Q: How does this antibody Fv sit on its target, ribosomal protein uL23 from Syntrophus aciditrophicus?

Starting design: VH: EVQLVESGGGVVQPGGSLRLSCAASGFTFSNHAMHWVRQAPGKGLEWVSVIKIDPNNKYYADSVKGRFSISRDDSKNSLYLQMNSLRTEDTALYYCAKGLTLKVFGFLITNMTIDVWGQGTTVTVSS VL: QSVLTQPPSASGTPGQRVTISCSGSSSALERRYVNWYQQLPGTAPKLLIYSDDDRPSGVPDRFSGSKSGTSASLAISGLQSEDEADYYCAATISNGNLVFGGGTKLTVL

Target: MTELHQIVKRMLVTEKSTLEKDEKNKYYFEVDRRANKIEIRKAVERLLKVTVDDVHVINIKGKKKRTGRIIGKRRDWKKAVVTLAQGNTIDIYHGV

Computed backbone of the complex, before any changes:
């Protein structure tokens, strides 16, 4: 059984994701590459105690990285776009 | 200890206006969604409105949409409800209510759970 | 009628277990968390159960919540006279608004 915390790794915060959060209540997460939409929905709902309307997943190819003569590749990862029902929000902690 | 103290209730005629206030203390006000909930005499609870941590993120019950406006001033730890075009069916005890906030991964999570209620302020709309 | 349906009354004797039901008119309740509130006579409501089955600090463990399909239940074991109150379920509906059930008046005989 995959643990819920192992499925949802971190929230992604960019200019684009902030705009979609504010306008569409959409949140971007890095998730376990092996997780499907159903597992991601359950993990977000149970871990964060929020109601989820929709989950969309995106597989991201790792970019090539050159260090001198050695060409490496950053690992592939999975992004989830999670739409929360109205009244459910995730915000950045702004205090100490 | 968390305290929510409502004020601004009173008696008004139909079509009139009132502004309710709620003074909050004992918690970090800016980290919580805030609600208004009302209870007509001898009746059940009716949710009225919520304002989220982002003050532009607001929602209203259909029965009050277009007539009521929720707002907050985080520098004063205060919640407000502007009530316009009041009707006799708006007569109720109006509660200020604090939303539950969870801290997960350094983020604040709000949902529609209310965890602390004030004692309410009475609004009576009658001729 | 309320979107969330509760029996208007319930009763029990001290020491008994009573349950109060809350049913939704739609599949939204299946995918929505249910909260329970206690309102003692003449007082403001108090949170008893949130997120279907979580109990806030200070609420005795004889209060419990559960949900199956489109029906949620509040159970009170070891019923005491001070449990005489109105009980409300609450959940969000499809537009995201919060709604309360009609309330259940619990009488302790």
């Amino acid at each position: 059984m995959t643990e819920l915390h192992q499925i949802v790794k971190r929230m992604l915060v960019t200019e684009k994701s902030t705009l979609e959060k504010d306008e569409k209540n959409k949140y971007y997460f890095e998730v376990d590459r092996r997780a499907n939409k159903i597992e991601i929905r359950k993990a977000v709902e149970r871990l964060l105690k929020v109601t989820v309307d929709d989950v969309h997943v995106i597989n991201i190819k790792g970019k090539k990285k050159r260090t001198g003569r050695i060409i490496g590749k950053r690992r592939d990862w999975k992004k989830a776009v999670v739409t929360l029902a109205q009244g459910n929000t995730i915000d950045i902690y702004h205090g100490v | 200890e968390v305290q929510l103290v409502e004020s601004g209730g009173g008696v008004v005629q139909p079509g009139g206006s009132l502004r309710l206030s709620c003074a909050a203390s004992g918690f970090t006000f800016s980290n919580h969604a805030m609600h208004w909930v009302r209870q007509a005499p001898g009746k059940g609870l009716e949710w009225v409105s919520v304002i989220k941590i982002d003050p532009n993120n607001k929602y209203y019950a259909d029965s009050v949409k277009g007539r009521f406006s929720i707002s907050r001033d985080d520098s004063k730890n205060s919640l407000y409800l502007q009530m316009n075009s009041l009707r006799t069916e708006d007569t109720a005890l109006y509660y200020c209510a604090k939303g539950l906030t969870l801290k997960v991964f350094g983020f604040l999570i709000t949902n529609m759970t209310i965890d602390v209620w004030g004692q309410g302020t009475t609004v009576t709309v009658s001729s | 009628q309320s979107v969330l349906t509760q029996p208007p009354s319930a009763s029990g004797t001290p020491g008994q277990r009573v349950t109060i039901s809350c049913s939704g008119s739609s599949s939204a309740l299946e995918r929505r968390y249910v909260n329970w509130y206690q309102q003692l006579p003449g007082t403001a409501p108090k949170l008893l159960i949130y997120s279907d089955d979580d109990r806030p600090s200070g609420v005795p463990d004889r209060f419990s919540g559960s949900k199956s399909g489109t029906s949620a239940s509040l159970a009170i074991s070891g019923l005491q006279s001070e449990d005489e109150a109105d009980y409300y379920c609450a959940a969000t509906i499809s537009n995201g608004n919060l709604v309360f059930g009609g309330g259940t008046k619990l009488t302790v005989l």

A: The structures and binding effects here all come from computation, not measurement. Numbering is sequential along each chain, and binder residues are marked VH or VL.

CDR-H3 supplies most contacts. VH Leu108 and Thr110 pair backbones with target strand residues Asp91 and Thr89, while VH Phe107 and Ile109 cover a hydrophobic patch around target Ile90. VH Lys52 hydrogen-bonds to target Gly87, and VL Asp54 forms a salt bridge with target Lys49.

Q: What's VL D53N likely to do to binding?

A: Likely nothing. Neither side chain makes a lasting target contact from this CDR-L2 position, so the charge appears to matter little. The starting design stays.

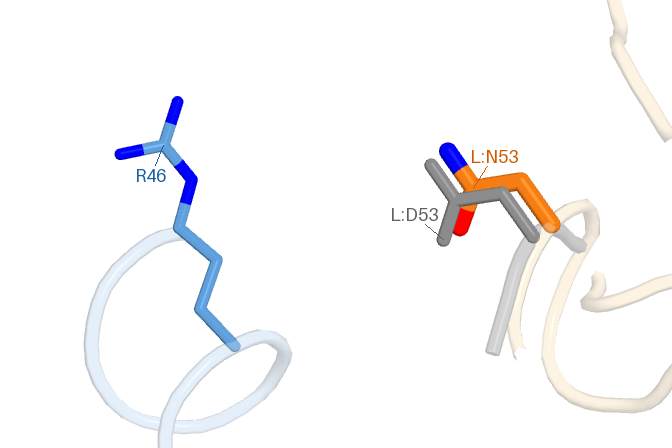
VL D53N near target Arg46, with the old side chain gray, the new one orange and target residues blue. These views use one predicted model apiece and draw its polar contacts as dashes; some don't hold up in repeat predictions, and the text doesn't count them.

Q: Is binding lost with VL A28D?

A: No, it's predicted to be preserved. This CDR-L1 alanine has no steady partner on the target, and aspartate finds none either. The mutation is not kept.

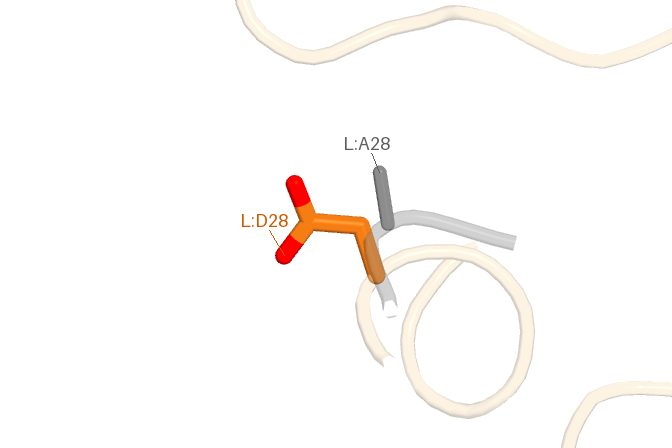
VL A28D, with no target residue close enough to draw.

Q: What's the likely effect of VH Y59M?

A: Likely a gain in binding. Both residues rest against target Gln86 from CDR-H2. Flexible methionine may fit that loop better than a rigid ring, though the contacts alone don't explain the gain. This becomes the best design so far.

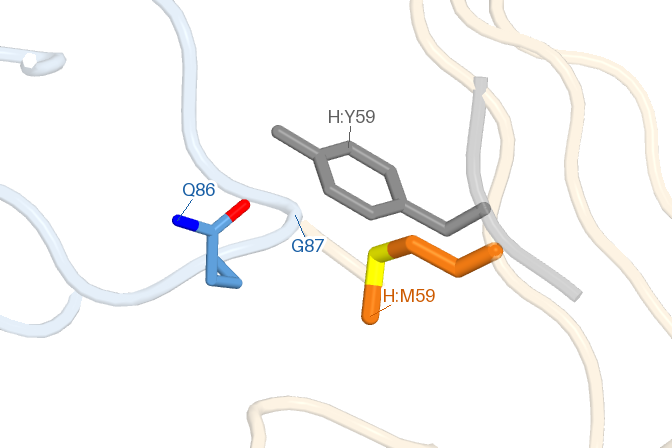
VH Y59M with target Gln86 and Gly87.

Q: Is VH T110V expected to be affinity-enhancing or affinity-reducing?

A: Expected to be reducing. Threonine hydrogen-bonds to target Thr89 through both backbone and side chain. Valine has no hydroxyl, and in a shifted pose it pairs with target Asp91 and touches Tyr93. VH Lys52 gains a salt bridge to target Asp91, but its hold on target Gly87 goes, as does the contact of VH Met59 with target Gln86. Threonine stays.

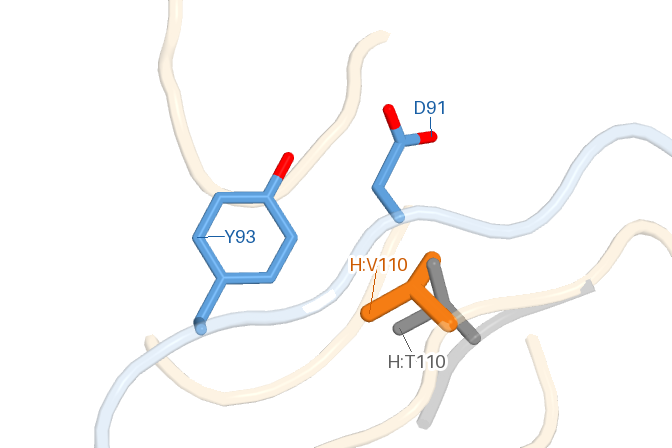
VH T110V with target Asp91 and Tyr93, the old binder overlaid on the new pose.

Q: What's VH T110I likely to do to binding?

A: Likely diminish it. Isoleucine makes the same move from target Thr89 to Asp91 and Tyr93. Both replacements keep threonine's branching, which suggests that its hydroxyl helps align the strands. This variant is dropped too.

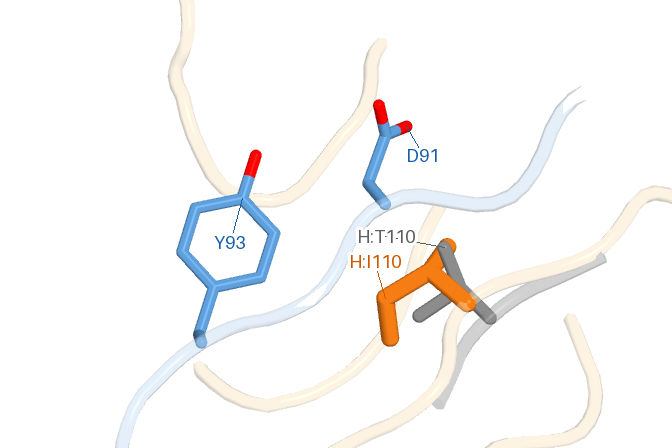
VH T110I with target Asp91 and Tyr93, the old binder overlaid on the new pose.

Q: Is binding lost with VH F107G plus VL N95F/G96R?

A: Yes, predicted binding declines sharply. VH Phe107 nestles against target Met11, Ile90 and Ile92, whereas glycine only grazes Tyr93. In CDR-L3, VL Phe95 loses a faint contact with target Gln86, VL Arg96 meets target Thr89, and the pose moves. Uncovering the hydrophobic patch is a plausible cause, but it isn't isolated. None is kept.

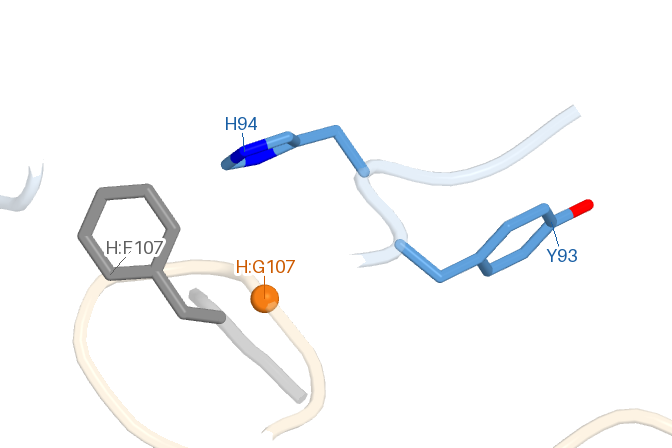
VH F107G with target Tyr93 and His94, the old binder overlaid on the new pose.

Q: What's the likely effect of VL G96N?

A: Likely a gain in binding. Glycine hardly reaches target Gln86, while asparagine settles against it, presumably giving that polar residue a compatible neighbor. It joins VH Y59M in the best design so far.

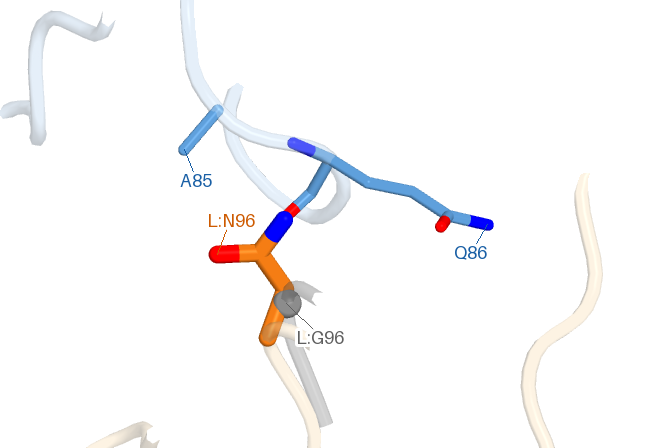
VL G96N with target Ala85 and Gln86.

Q: Is VL R31K/R32P/S51R expected to enhance or reduce affinity?

A: Expected to reduce it. VL Lys31 trades a like-charged neighbor, target Arg41, for a salt bridge with target Asp53, and VL Arg51 reaches target Lys49 and Val50. However, VL Pro32 gives up target Thr51, and in the altered pose VH Lys52 and Met59 leave target Gly87 and Gln86. The new contacts apparently don't repay these losses, and the variant is dropped.

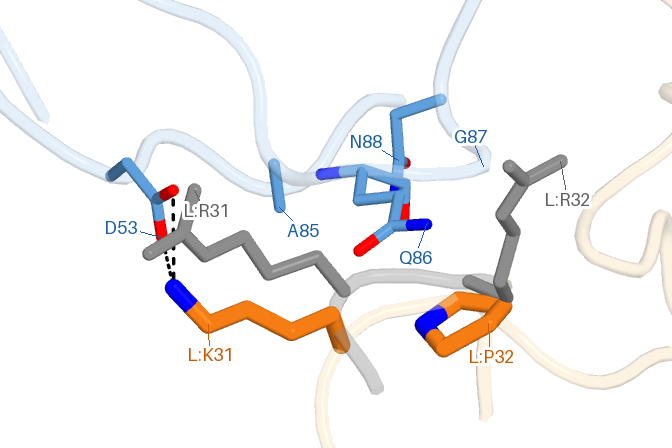
VL R31K/R32P with target Asp53, Ala85, Gln86, Gly87 and Asn88, the old binder overlaid on the new pose.

Q: What's VH F105Y likely to do to binding?

A: Likely nothing. In the best design so far, this CDR-H3 phenylalanine just brushes target Val8. Tyrosine leans on target Leu47 without a clear benefit, so it isn't adopted here.

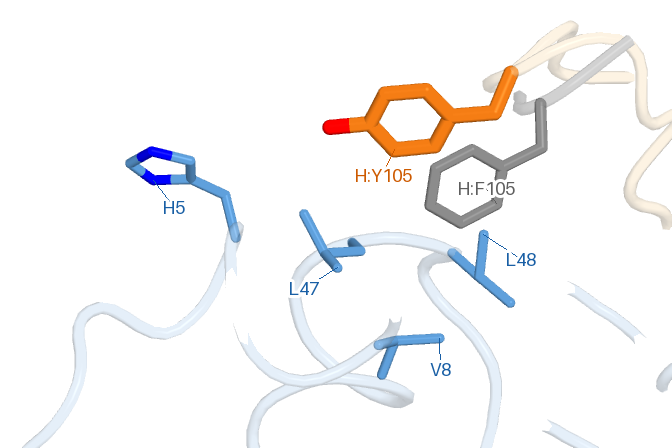
VH F105Y with target His5, Val8, Leu47 and Leu48.

Q: Is binding lost with VH I53N plus VL R31Y/R32Q?

A: Yes, modelled binding falls steeply. VL Arg31 and Arg32 lie against target Arg41 and Thr51, but their replacements only skim Thr51. VH Asn53 loses a marginal contact with target Asp91. The arginines' packing may outweigh any charge repulsion, though the three effects can't be separated. The variant is set aside.

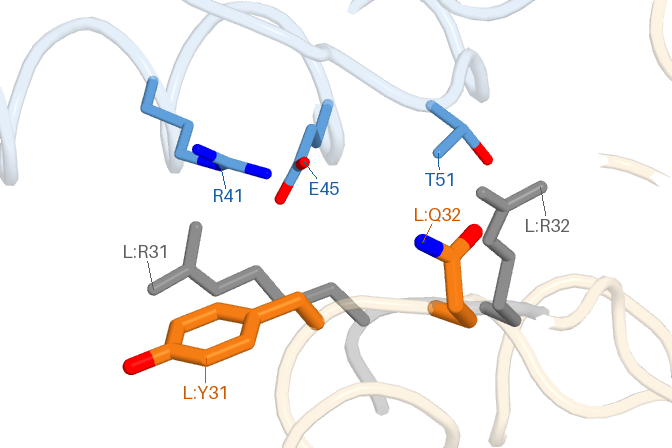
VL R31Y/R32Q with target Arg41, Glu45 and Thr51.

Q: What's the likely effect of VH N31L/K103V/F105Y?

A: Likely a gain in binding. VH Tyr105 now lies against target Met1, Leu4 and Leu47, and VH Val103 keeps lysine's contact with target Tyr93. VH position 31, in CDR-H1, has no stable contact either way. VH Phe107 adds target Phe29, while VH Val104 releases target Leu48. Broader hydrophobic packing may explain the gain, but VH F105Y alone looks neutral, so no single mutation earns the credit. All three enter the best design so far.

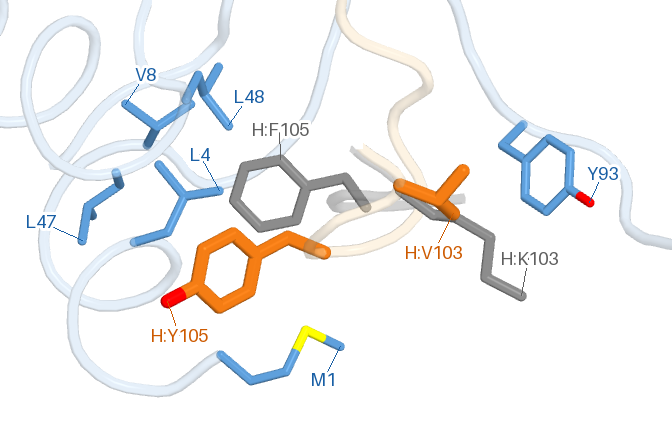
VH K103V/F105Y with target Met1, Leu4, Val8, Leu47, Leu48 and Tyr93.

Q: Is VH G106Y expected to be affinity-enhancing or affinity-reducing?

A: Expected to be strongly reducing. Glycine's backbone hydrogen bond with target Tyr93 gives way to tyrosine packing against Ile92. The pose changes, and VH Tyr105 loses target Leu4. CDR-H3 probably needs glycine's small size or flexibility here, and glycine stays.

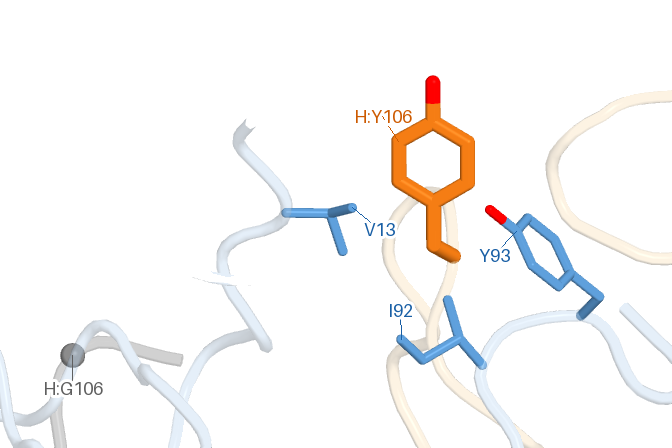
VH G106Y with target Val13, Ile92 and Tyr93, the old binder overlaid on the new pose.

Q: What's VL R32N/Y33G/D54E likely to do to binding?

A: Likely diminish it greatly. VL Asn32 hydrogen-bonds to target Thr51, and VL Glu54 keeps the salt bridge to target Lys49. Removing VL Tyr33, though, costs packing against that lysine and a hydrogen bond to the backbone of target Glu45. The missing ring is a suspect, without being isolated. None is carried forward.

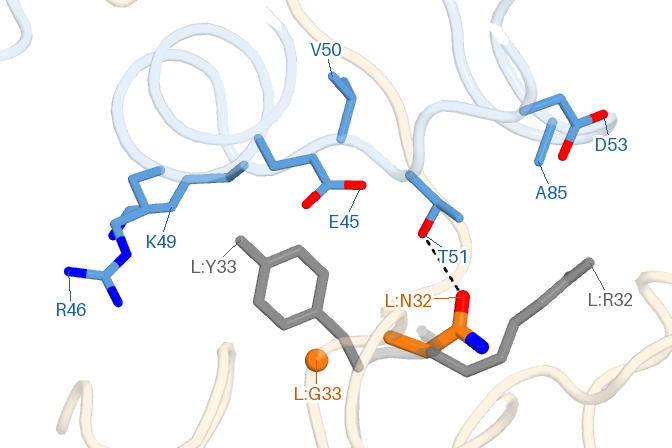
VL R32N/Y33G with target residues including Glu45, Lys49 and Thr51.

Q: Is binding lost with VH L108F?

A: Yes, it's predicted to decline. Phenylalanine keeps leucine's backbone bond to target Asp91 and its contact with Tyr93. VH Val104 regains target Leu48, but VH Phe107 loses target Phe29, so the bulkier ring may disturb its neighbor's fit. Leucine stays.

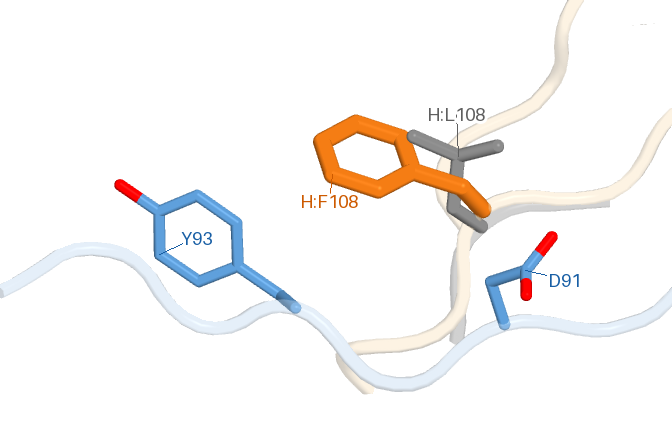
VH L108F with target Asp91 and Tyr93.

Q: What's the likely effect of VH F107W/I109F/N111K?

A: Likely a large loss in binding. VH Trp107 leaves target Leu4, Phe29, Leu48 and Ile90 for Val13, Tyr93 and His94. VH Phe109 spreads onto target Met11 and Ile92, and VH Lys111 keeps the bond to the backbone of target Lys49. The binder shifts, losing its CDR-H2 contacts with target Gln86 and Gly87. The larger rings may overfill the patch, and the variant is dropped.

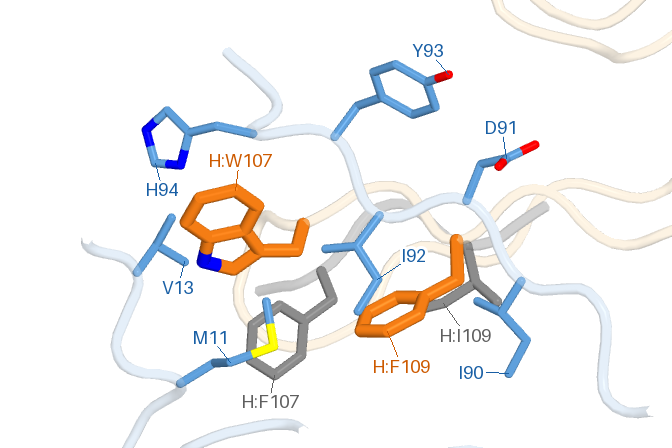
VH F107W/I109F with target Met11, Val13 and Ile90 through His94, the old binder overlaid on the new pose.

Q: Is VH M59I/L102N/F107V expected to enhance or reduce affinity?

A: Expected to reduce it greatly. VH Ile59 loses target Gln86, VH Asn102 loses target Lys49, and VH Val107 retains only target Ile92 as the pose moves. Packing thins at all three sites, so each may contribute. None is kept.

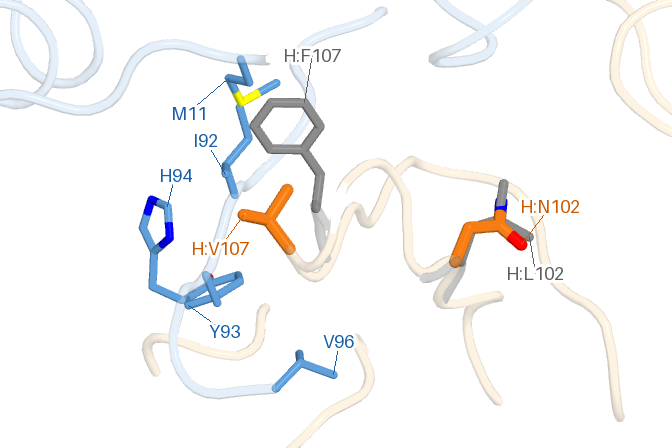
VH L102N/F107V with target Met11, Ile92, Tyr93, His94 and Val96, the old binder overlaid on the new pose.

Q: Which design is best overall?

A: The one carrying VH N31L/Y59M/K103V/F105Y and VL G96N. It is predicted to bind far better than the start, with a confidently modelled interface.

Final design: VH: EVQLVESGGGVVQPGGSLRLSCAASGFTFSLHAMHWVRQAPGKGLEWVSVIKIDPNNKMYADSVKGRFSISRDDSKNSLYLQMNSLRTEDTALYYCAKGLTLVVYGFLITNMTIDVWGQGTTVTVSS VL: QSVLTQPPSASGTPGQRVTISCSGSSSALERRYVNWYQQLPGTAPKLLIYSDDDRPSGVPDRFSGSKSGTSASLAISGLQSEDEADYYCAATISNNNLVFGGGTKLTVL

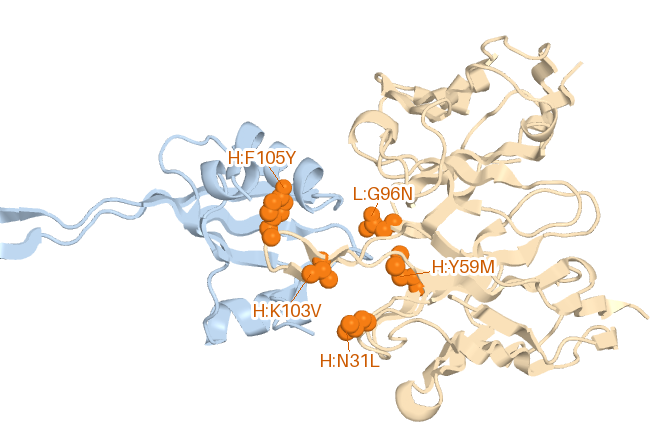
The final complex, with the target pale blue, the binder pale orange and side chains that differ from the start as orange spheres.

Q: What does this target want from a binder?

A: The predictions favor a CDR-H3 that pairs backbones with target Thr89, Asp91 and Tyr93, using hydroxyl-bearing VH Thr110, moderately sized VH Leu108 and tiny VH Gly106. VH Phe107 and Ile109 cover the hydrophobic patch, with VH Val103 and Tyr105 favored in combination with VH Leu31.

Around that core, they favor flexible VH Met59 and polar VL Asn96 against target Gln86, with VH Lys52 on target Gly87. They also support keeping VL Arg31 and Arg32, along with aromatic VL Tyr33 and acidic VL Asp54 beside target Lys49.

They disfavor valine or isoleucine at VH 110, extra bulk at VH 106 or 108, and combinations that resize VH Phe107 or strip CDR-L1 of its packing. Every variant that shifts the pose is predicted to bind worse, even when it gains a salt bridge.